Fitting a nanobody to a glutaredoxin domain

This site asks a binder to satisfy exposed aromatic rings, charged side chains and open backbone groups at once. Rings favor burial, but polar groups that lose their water need new partners. The target is a glutaredoxin domain-containing protein from Gammaproteobacteria.

Target sequence: MADKQYPVTLFSLSWCSFCRAAKQLLTQLEIPFRVFELDQGDFLEPQRQREVRSRLQVLTRSGTLPQLFIGGDSVGGYTDSQAAARDGRLTALLEKHHITTGKP

Starting nanobody: QVQLQESGGGLVQAGGSLRLSCAASGSTSSINGMGWYRQAPGKEREFVAGIDSDGYTTYADSVKGRFTISRDNDTVYLQMNSLKPEDTAVYYCAAAVRRPGSAGTVLMYWGQGTQVTVSS

In silico complex, binder last:
Amino acid sequence: MADKQYPVTLFSLSWCSFCRAAKQLLTQLEIPFRVFELDQGDFLEPQRQREVRSRLQVLTRSGTLPQLFIGGDSVGGYTDSQAAARDGRLTALLEKHHITTGKP
Amino acid sequence: QVQLQESGGGLVQAGGSLRLSCAASGSTSSINGMGWYRQAPGKEREFVAGIDSDGYTTYADSVKGRFTISRDNDTVYLQMNSLKPEDTAVYYCAAAVRRPGSAGTVLMYWGQGTQVTVSS
Repeated sequence: MADKQYPVTLFSLSWCSFCRAAKQLLTQLEIPFRVFELDQGDFLEPQRQREVRSRLQVLTRSGTLPQLFIGGDSVGGYTDSQAAARDGRLTALLEKHHITTGKP
Repeated sequence: QVQLQESGGGLVQAGGSLRLSCAASGSTSSINGMGWYRQAPGKEREFVAGIDSDGYTTYADSVKGRFTISRDNDTVYLQMNSLKPEDTAVYYCAAAVRRPGSAGTVLMYWGQGTQVTVSS
């Protein structure tokens, strides 16, 4: 789900306002990220969607969207991600996983 | 705890129009957005259009310029113009519902679907 070795991953819905805000936050912070849109493509297949939701629920305790991961570490939804950006936790996680951003 | 009821589906000739409606009931004050998906026979379900609580709209490329999503309180509409046979599908309403005290997240709820058939 979240790639333990690799970059920032956002699990999202293509039209949800919290999901859009999370994408805007990452873009403003110049953090490179990949998006899995759970309402599009292969993710709408019932077995695939059930698998992804189940893994999200285990990793995040809620299984709601959006969900931000840095490497394999869960940050949470939009509000948690915004707080992590303010209190330095996001920076610490980026450093832990050796993720280069456009900002210091 | 949100229920979605679609209506407005039916049979229409190519080039024609239909207007789908989806009424939400239950804990509707927590609805963050609503949208439409569709599934044609033998194909996977696909996104069609969505509208969030700020009025921001999103459309699949295949329907841009022909379909218009709008919302009035707890009812979402899909105006479908210039219909083509490839638009034939079951259309599903969906709602993104915010939980009280959530950390800026939603859950998705689905309707039962309404059949749209476009004949050539």

Numbering is sequential along each chain, without antibody conventions. All structures and binding changes here are computed rather than measured. Each round edits the reference, the best design so far.

Round 1 makes G33→A and G104→F. Binder G33 grazes target W15, while G104 hydrogen-bonds through its backbone to target Y78 and T79. With these edits, the complex is predicted to form far less readily. No reliable pose emerges. Glycine fits spaces and backbone angles that other residues cannot, so either replacement could be responsible.

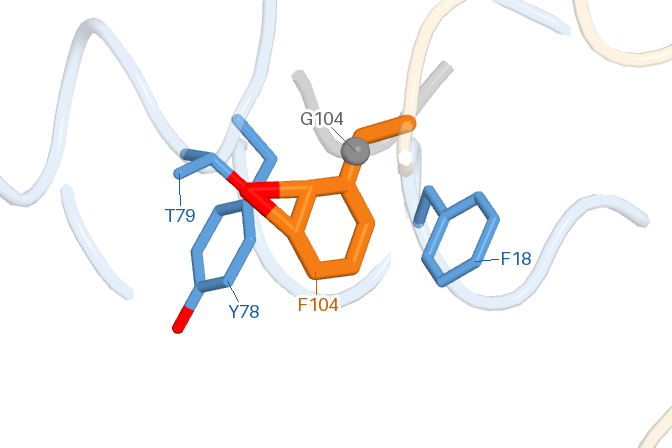
G104→F near target F18, Y78 and T79, with the old side chain gray, the new one orange and target residues blue. The close-ups each come from a single predicted structure, whose polar contacts are dashed; some don't hold up in repeat predictions, and the text doesn't count them.

Round 2 makes S102→K and A103→E in CDR3. S102 has no steady partner, and A103 bonds to the backbone of target Y78 and T79. The short version is likely better binding, and this becomes the reference. K102 rests against target S62, while E103 keeps a backbone bond to T79 and packs against it. Neither forms a salt bridge, so the benefit may come from their longer reach.

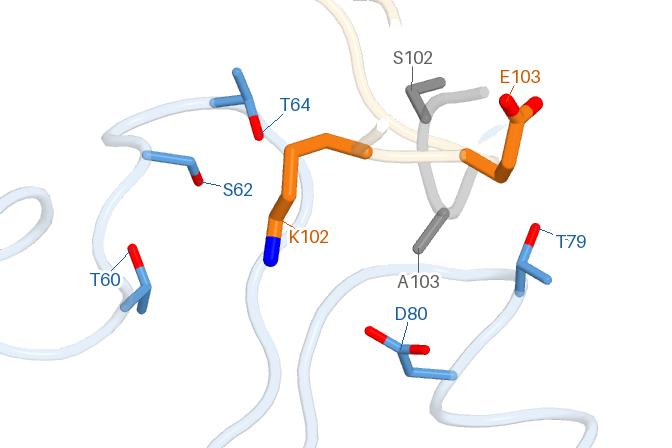
S102→K and A103→E near target S62, T64 and T79.

Round 3 makes R98→T and V106→R. Both old residues touch target F18, and V106 also covers C16 and pairs with the L65 backbone. The variant is predicted to associate less readily than the reference. T98 finds no partner, and R106 bonds to target R53 and S62 instead. These polar links apparently cannot replace the lost packing and backbone pairing.

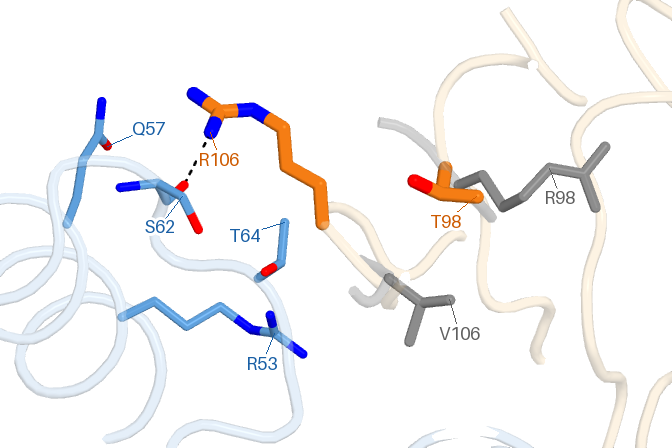
R98→T and V106→R near target R53, S62 and T64, with the old binder laid onto the new pose.

Round 4 makes G104→N and V106→L, at the residues that bond to target Y78, T79 and L65. Engagement will likely be severely impaired. The model cannot place the binder with confidence. Leucine preserves valine's nonpolar character, but both edits add bulk where the two backbones meet, which may keep them apart.

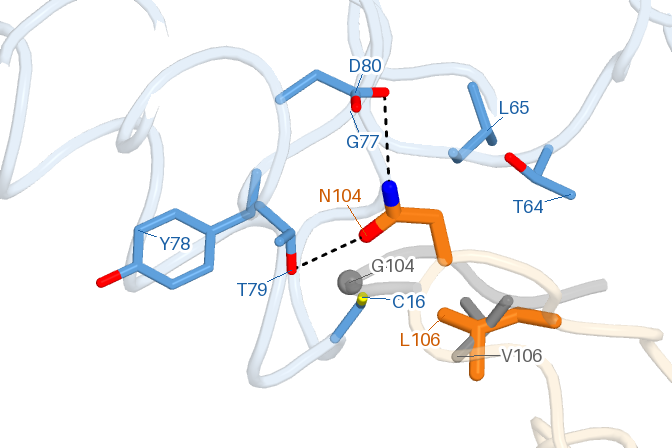
G104→N and V106→L near target C16, L65, Y78 and T79.

Round 5 makes Y56→F, A96→E and V106→H. The old residues lie against target R20, W15, and C16 with F18, respectively. By the model's reckoning, this is a far weaker binder. It has no dependable pose. Placing a charge against W15 or a polar ring against F18 could be costly, though the three edits cannot be separated.

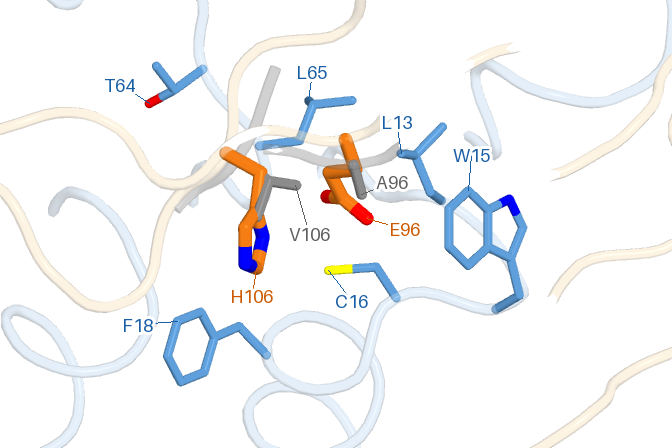
A96→E and V106→H near target W15, C16 and F18.

Round 6 makes T58→S and G104→D. T58 touches target W15, and G104 bonds to Y78 and T79. The complex should form less readily, according to the prediction. S58 loses W15, while D104 meets target F18 and bonds to T79 but gives up Y78. Binder K102 and E103 also lose interactions, suggesting a disturbed loop.

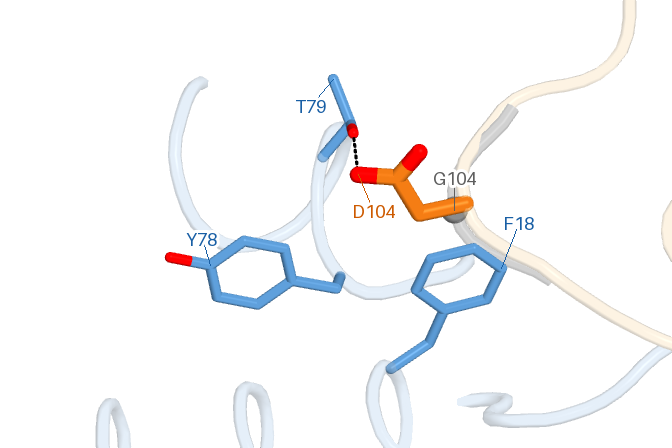
G104→D near target F18, Y78 and T79.

Round 7 makes G33→L and D52→E. G33 brushes target W15, while D52 lies against S17 and forms a salt bridge with R20. The forecast is much worse binding, with no settled pose. Glutamate keeps the charge but holds it farther out, and leucine needs much more room than glycine. Either could spoil the fit.

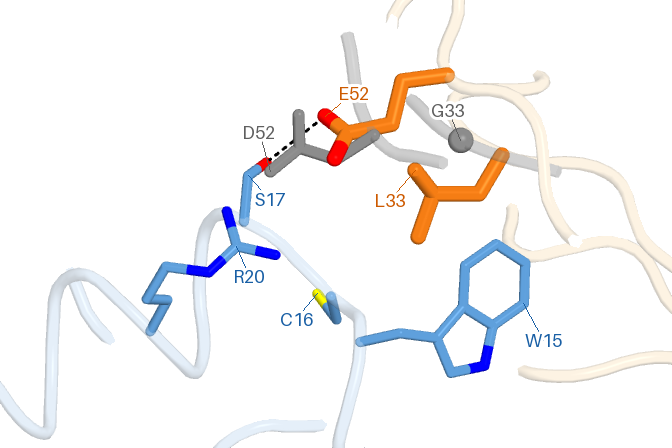
G33→L and D52→E near target W15, S17 and R20.

Round 8 makes D54→Y and G104→Y. D54 pairs with target R20, and G104 with Y78 and T79. This variant is predicted to associate far less readily than the reference. Its placement is uncertain, but tyrosine cannot supply the salt bridge and may crowd the CDR3 backbone.

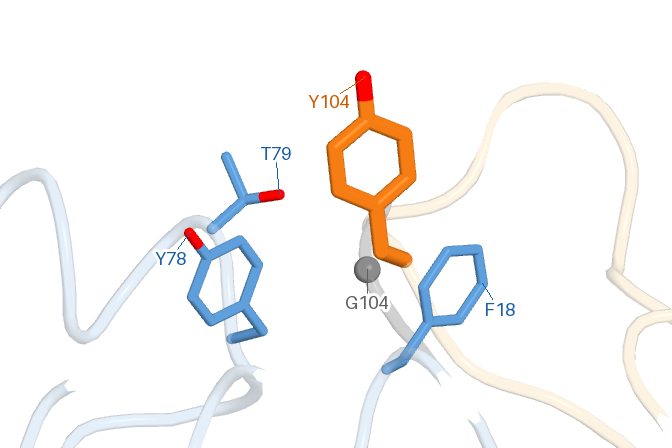
G104→Y near target F18, Y78 and T79.

Round 9 makes M34→F and T58→P. M34 only skims target W15, whereas T58 packs against it. Engagement will likely be enhanced, and both edits enter the reference. F34 remains peripheral and P58 keeps the packing, but binder D52 gains contact with target W15, C16 and the S17 backbone. The edits may work indirectly by settling CDR2.

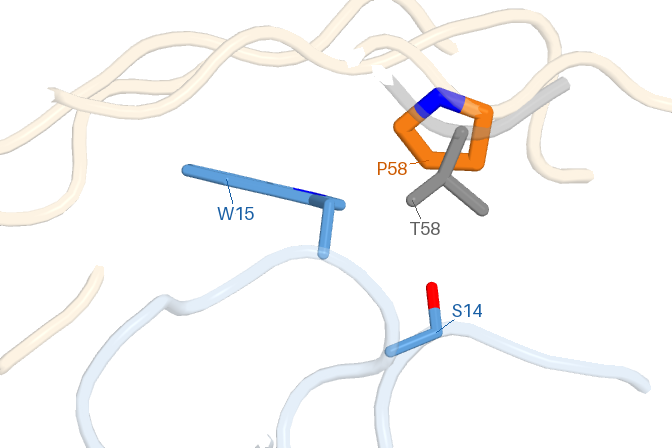
T58→P near target S14 and W15.

Round 10 makes G35→K and R98→K. G35 sits at the edge of target W15, and R98 leans on F18. The model rates this a much weaker binder. K98 retains F18, and K35 reaches target S14 and W15 and forms a salt bridge with D39. However, binder Y37 loses its hydrogen bond to W15, and D52 loses packing. The new charge pair seems to come at the expense of the surrounding fit.

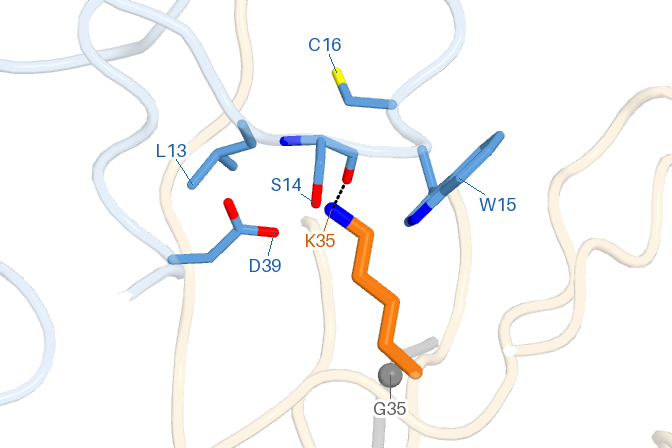
G35→K near target S14, W15 and D39.

Round 11 makes D52→L and E103→S. D52 touches target W15, C16 and S17 and hydrogen-bonds to S17, while E103 holds T79. The modelled complex forms far less readily. L52 keeps the packing without the hydrogen bonds, and S103 keeps its backbone bond without the packing. Covering S17 with a side chain that cannot bond to it is a plausible cost.

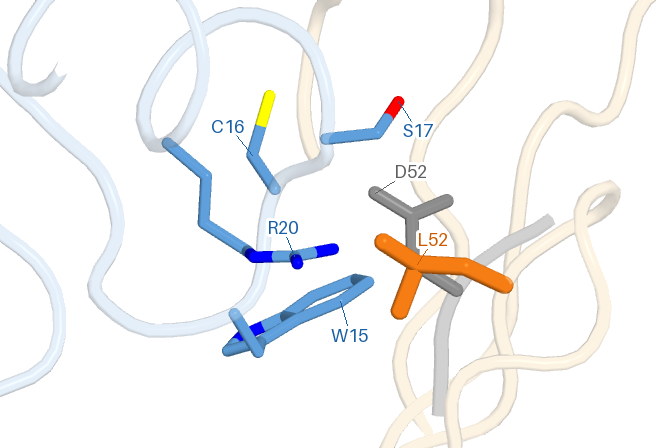
D52→L near target W15, C16, S17 and R20.

Round 12 makes D54→N, R98→G and G104→L. The old residues engage target R20, F18, and Y78 with T79, respectively. The likely result is much worse binding. The pose shifts, with N54 moving to target S17, G98 touching nothing steadily, and L104 landing on W15, C16 and L65. Losing several anchors together probably lets the binder slip.

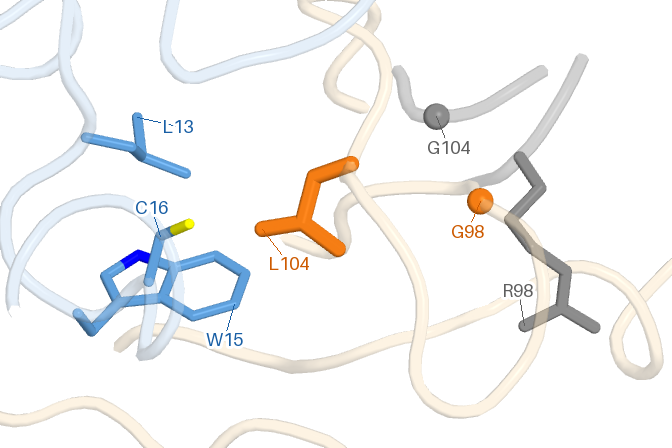
R98→G and G104→L near target L13, W15 and C16, with the old binder laid onto the new pose.

Round 13 makes I51→Y and D52→S. I51 hardly reaches target W15, while D52 packs from W15 to S17 and bonds to S17. The variant is predicted to associate more readily and becomes the reference. Y51 stays marginal, and S52 bonds to the backbone of both W15 and S17. A small polar group seems to suit this spot, though Y51 may contribute unseen.

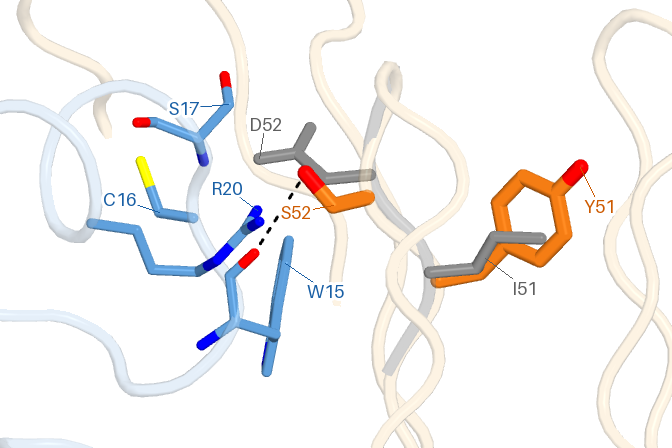
I51→Y and D52→S near target W15, C16 and S17.

Round 14 makes G33→Q and G104→T, replacing the glycines beside target W15 and Y78. Engagement will likely be badly impaired, and no trustworthy pose appears. Polar replacements fare as poorly as the nonpolar pair in round 1, hinting at a limit of space or backbone shape.

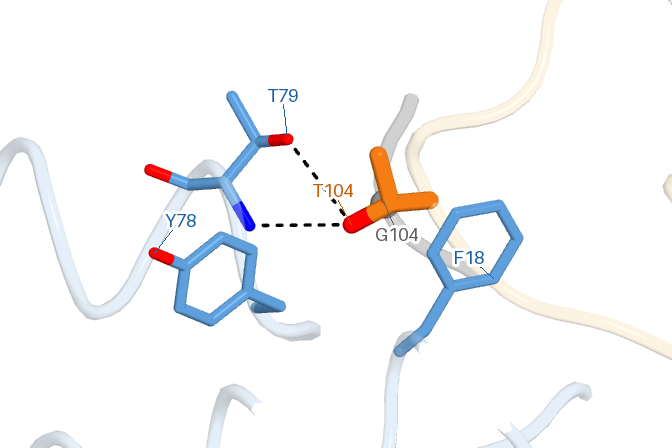
G104→T near target F18, Y78 and T79.

Round 15 makes S52→R and Y56→W. S52 bonds to the target backbone at W15 and S17, and Y56 packs against W15 and R20. By the model's estimate, this binder is far weaker. R52 brings positive charge close to target R20, W56 makes only glancing contact, and binder D54 loses its salt bridge. Repulsion and crowding are both plausible causes.

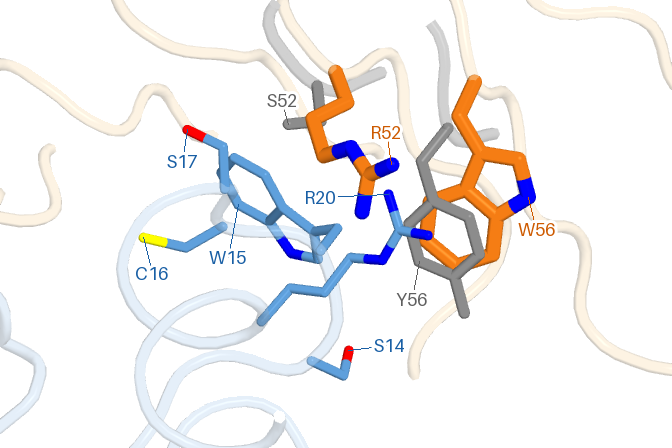
S52→R and Y56→W near target W15, S17 and R20.

Round 16 makes G35→I and T105→F. G35 borders target W15, while T105 bonds to T64 and nestles against T64, L65 and G77. The complex is expected to form far less readily. With no credible pose, the cause is uncertain, but both edits add bulk and phenylalanine removes a bonding hydroxyl.

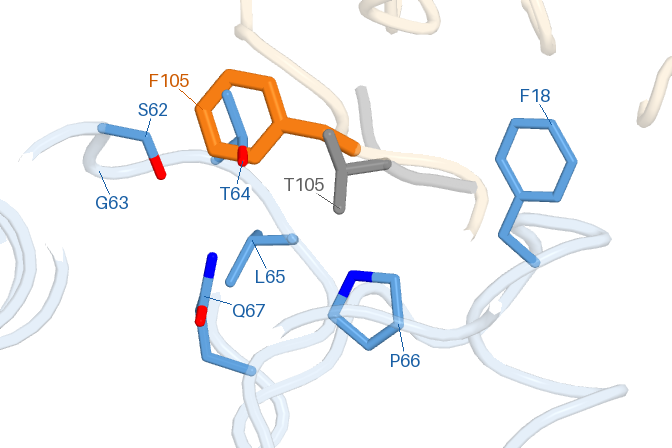
T105→F near target T64, L65 and P66, with the variant laid onto the earlier design's pose.

Round 17 makes S52→D and E103→D. S52 bonds to target W15 and S17, and E103 lies against T79. In short, binding is likely worse. D52 bonds to S17 and forms a salt bridge with R20, but the shorter D103 keeps only a backbone bond to T79, and binder K102 leaves target S62. The CDR3 losses may outweigh the added bridge.

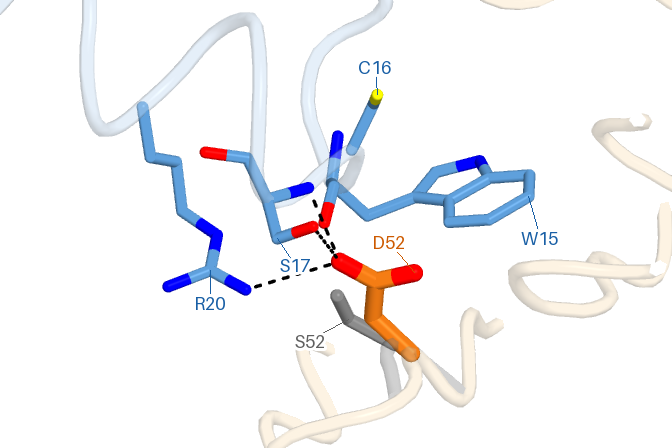
S52→D near target W15, S17 and R20.

Round 18 makes T28→I, G50→A and S52→D. T28 has no steady contact, G50 grazes target W15, and S52 bonds to W15 and S17. The variant is predicted to associate more readily and becomes the reference. I28 stays clear of the target, A50 packs against W15 as binder P58 lets go, and D52 engages S17 and R20. Binder M108 and W110 also gain contacts. Since S52→D appears in both this round and the previous one, the accompanying edits evidently matter.

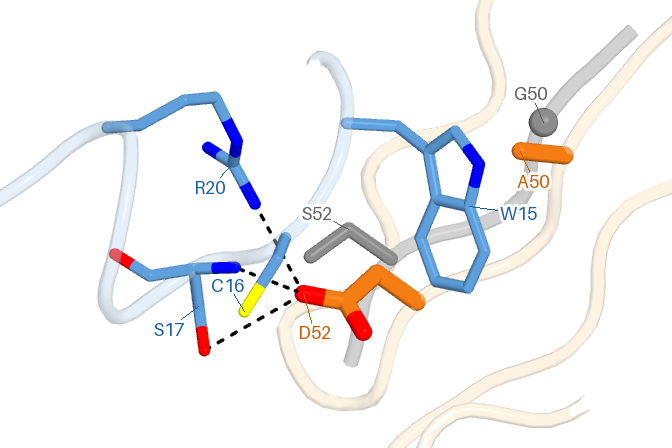
G50→A and S52→D near target W15, C16, S17 and R20.

This is the best design overall, with a confidently modelled interface and far better predicted binding than the start. It carries T28→I, M34→F, G50→A, I51→Y, T58→P, S102→K and A103→E, with position 52 back at aspartate.

Final nanobody: QVQLQESGGGLVQAGGSLRLSCAASGSISSINGFGWYRQAPGKEREFVAAYDSDGYTPYADSVKGRFTISRDNDTVYLQMNSLKPEDTAVYYCAAAVRRPGKEGTVLMYWGQGTQVTVSS

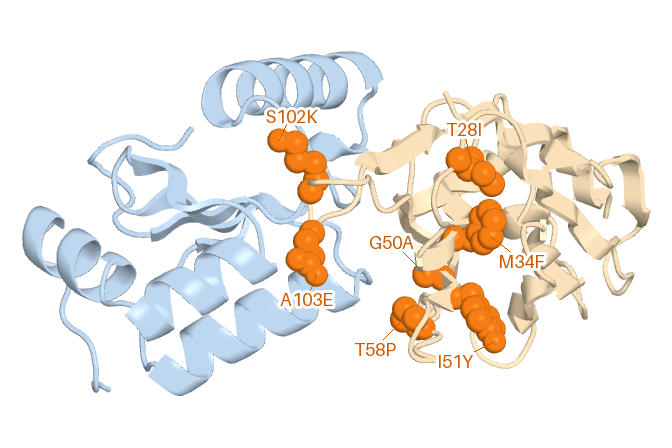
The final complex, with the target pale blue, the binder pale orange and side chains that differ from the start as orange spheres.

The predictions favor a close fit around target W15, built from aromatic binder residues F47 and Y56, small A50 and A96, and a hydrogen bond from Y37. Target S17 and R20 suit a short polar residue at binder position 52, either aspartate or serine, with acidic D54 nearby. The framework covers target L44 with Y37, R45 and W110.

In CDR3, the predictions favor keeping the backbone bonds of G104 and V106, the hydroxyl of T105, and the packing of R98 and V106 against target F18. Long side chains at 102 and 103 reach target S62 and T79. Because every round combines edits, individual preferences remain inferences. The changes to avoid appear to be replacing binder glycines 33, 35 and 104, enlarging 105 or 106, removing the charge at 54, and putting a long, nonpolar or positive side chain at 52.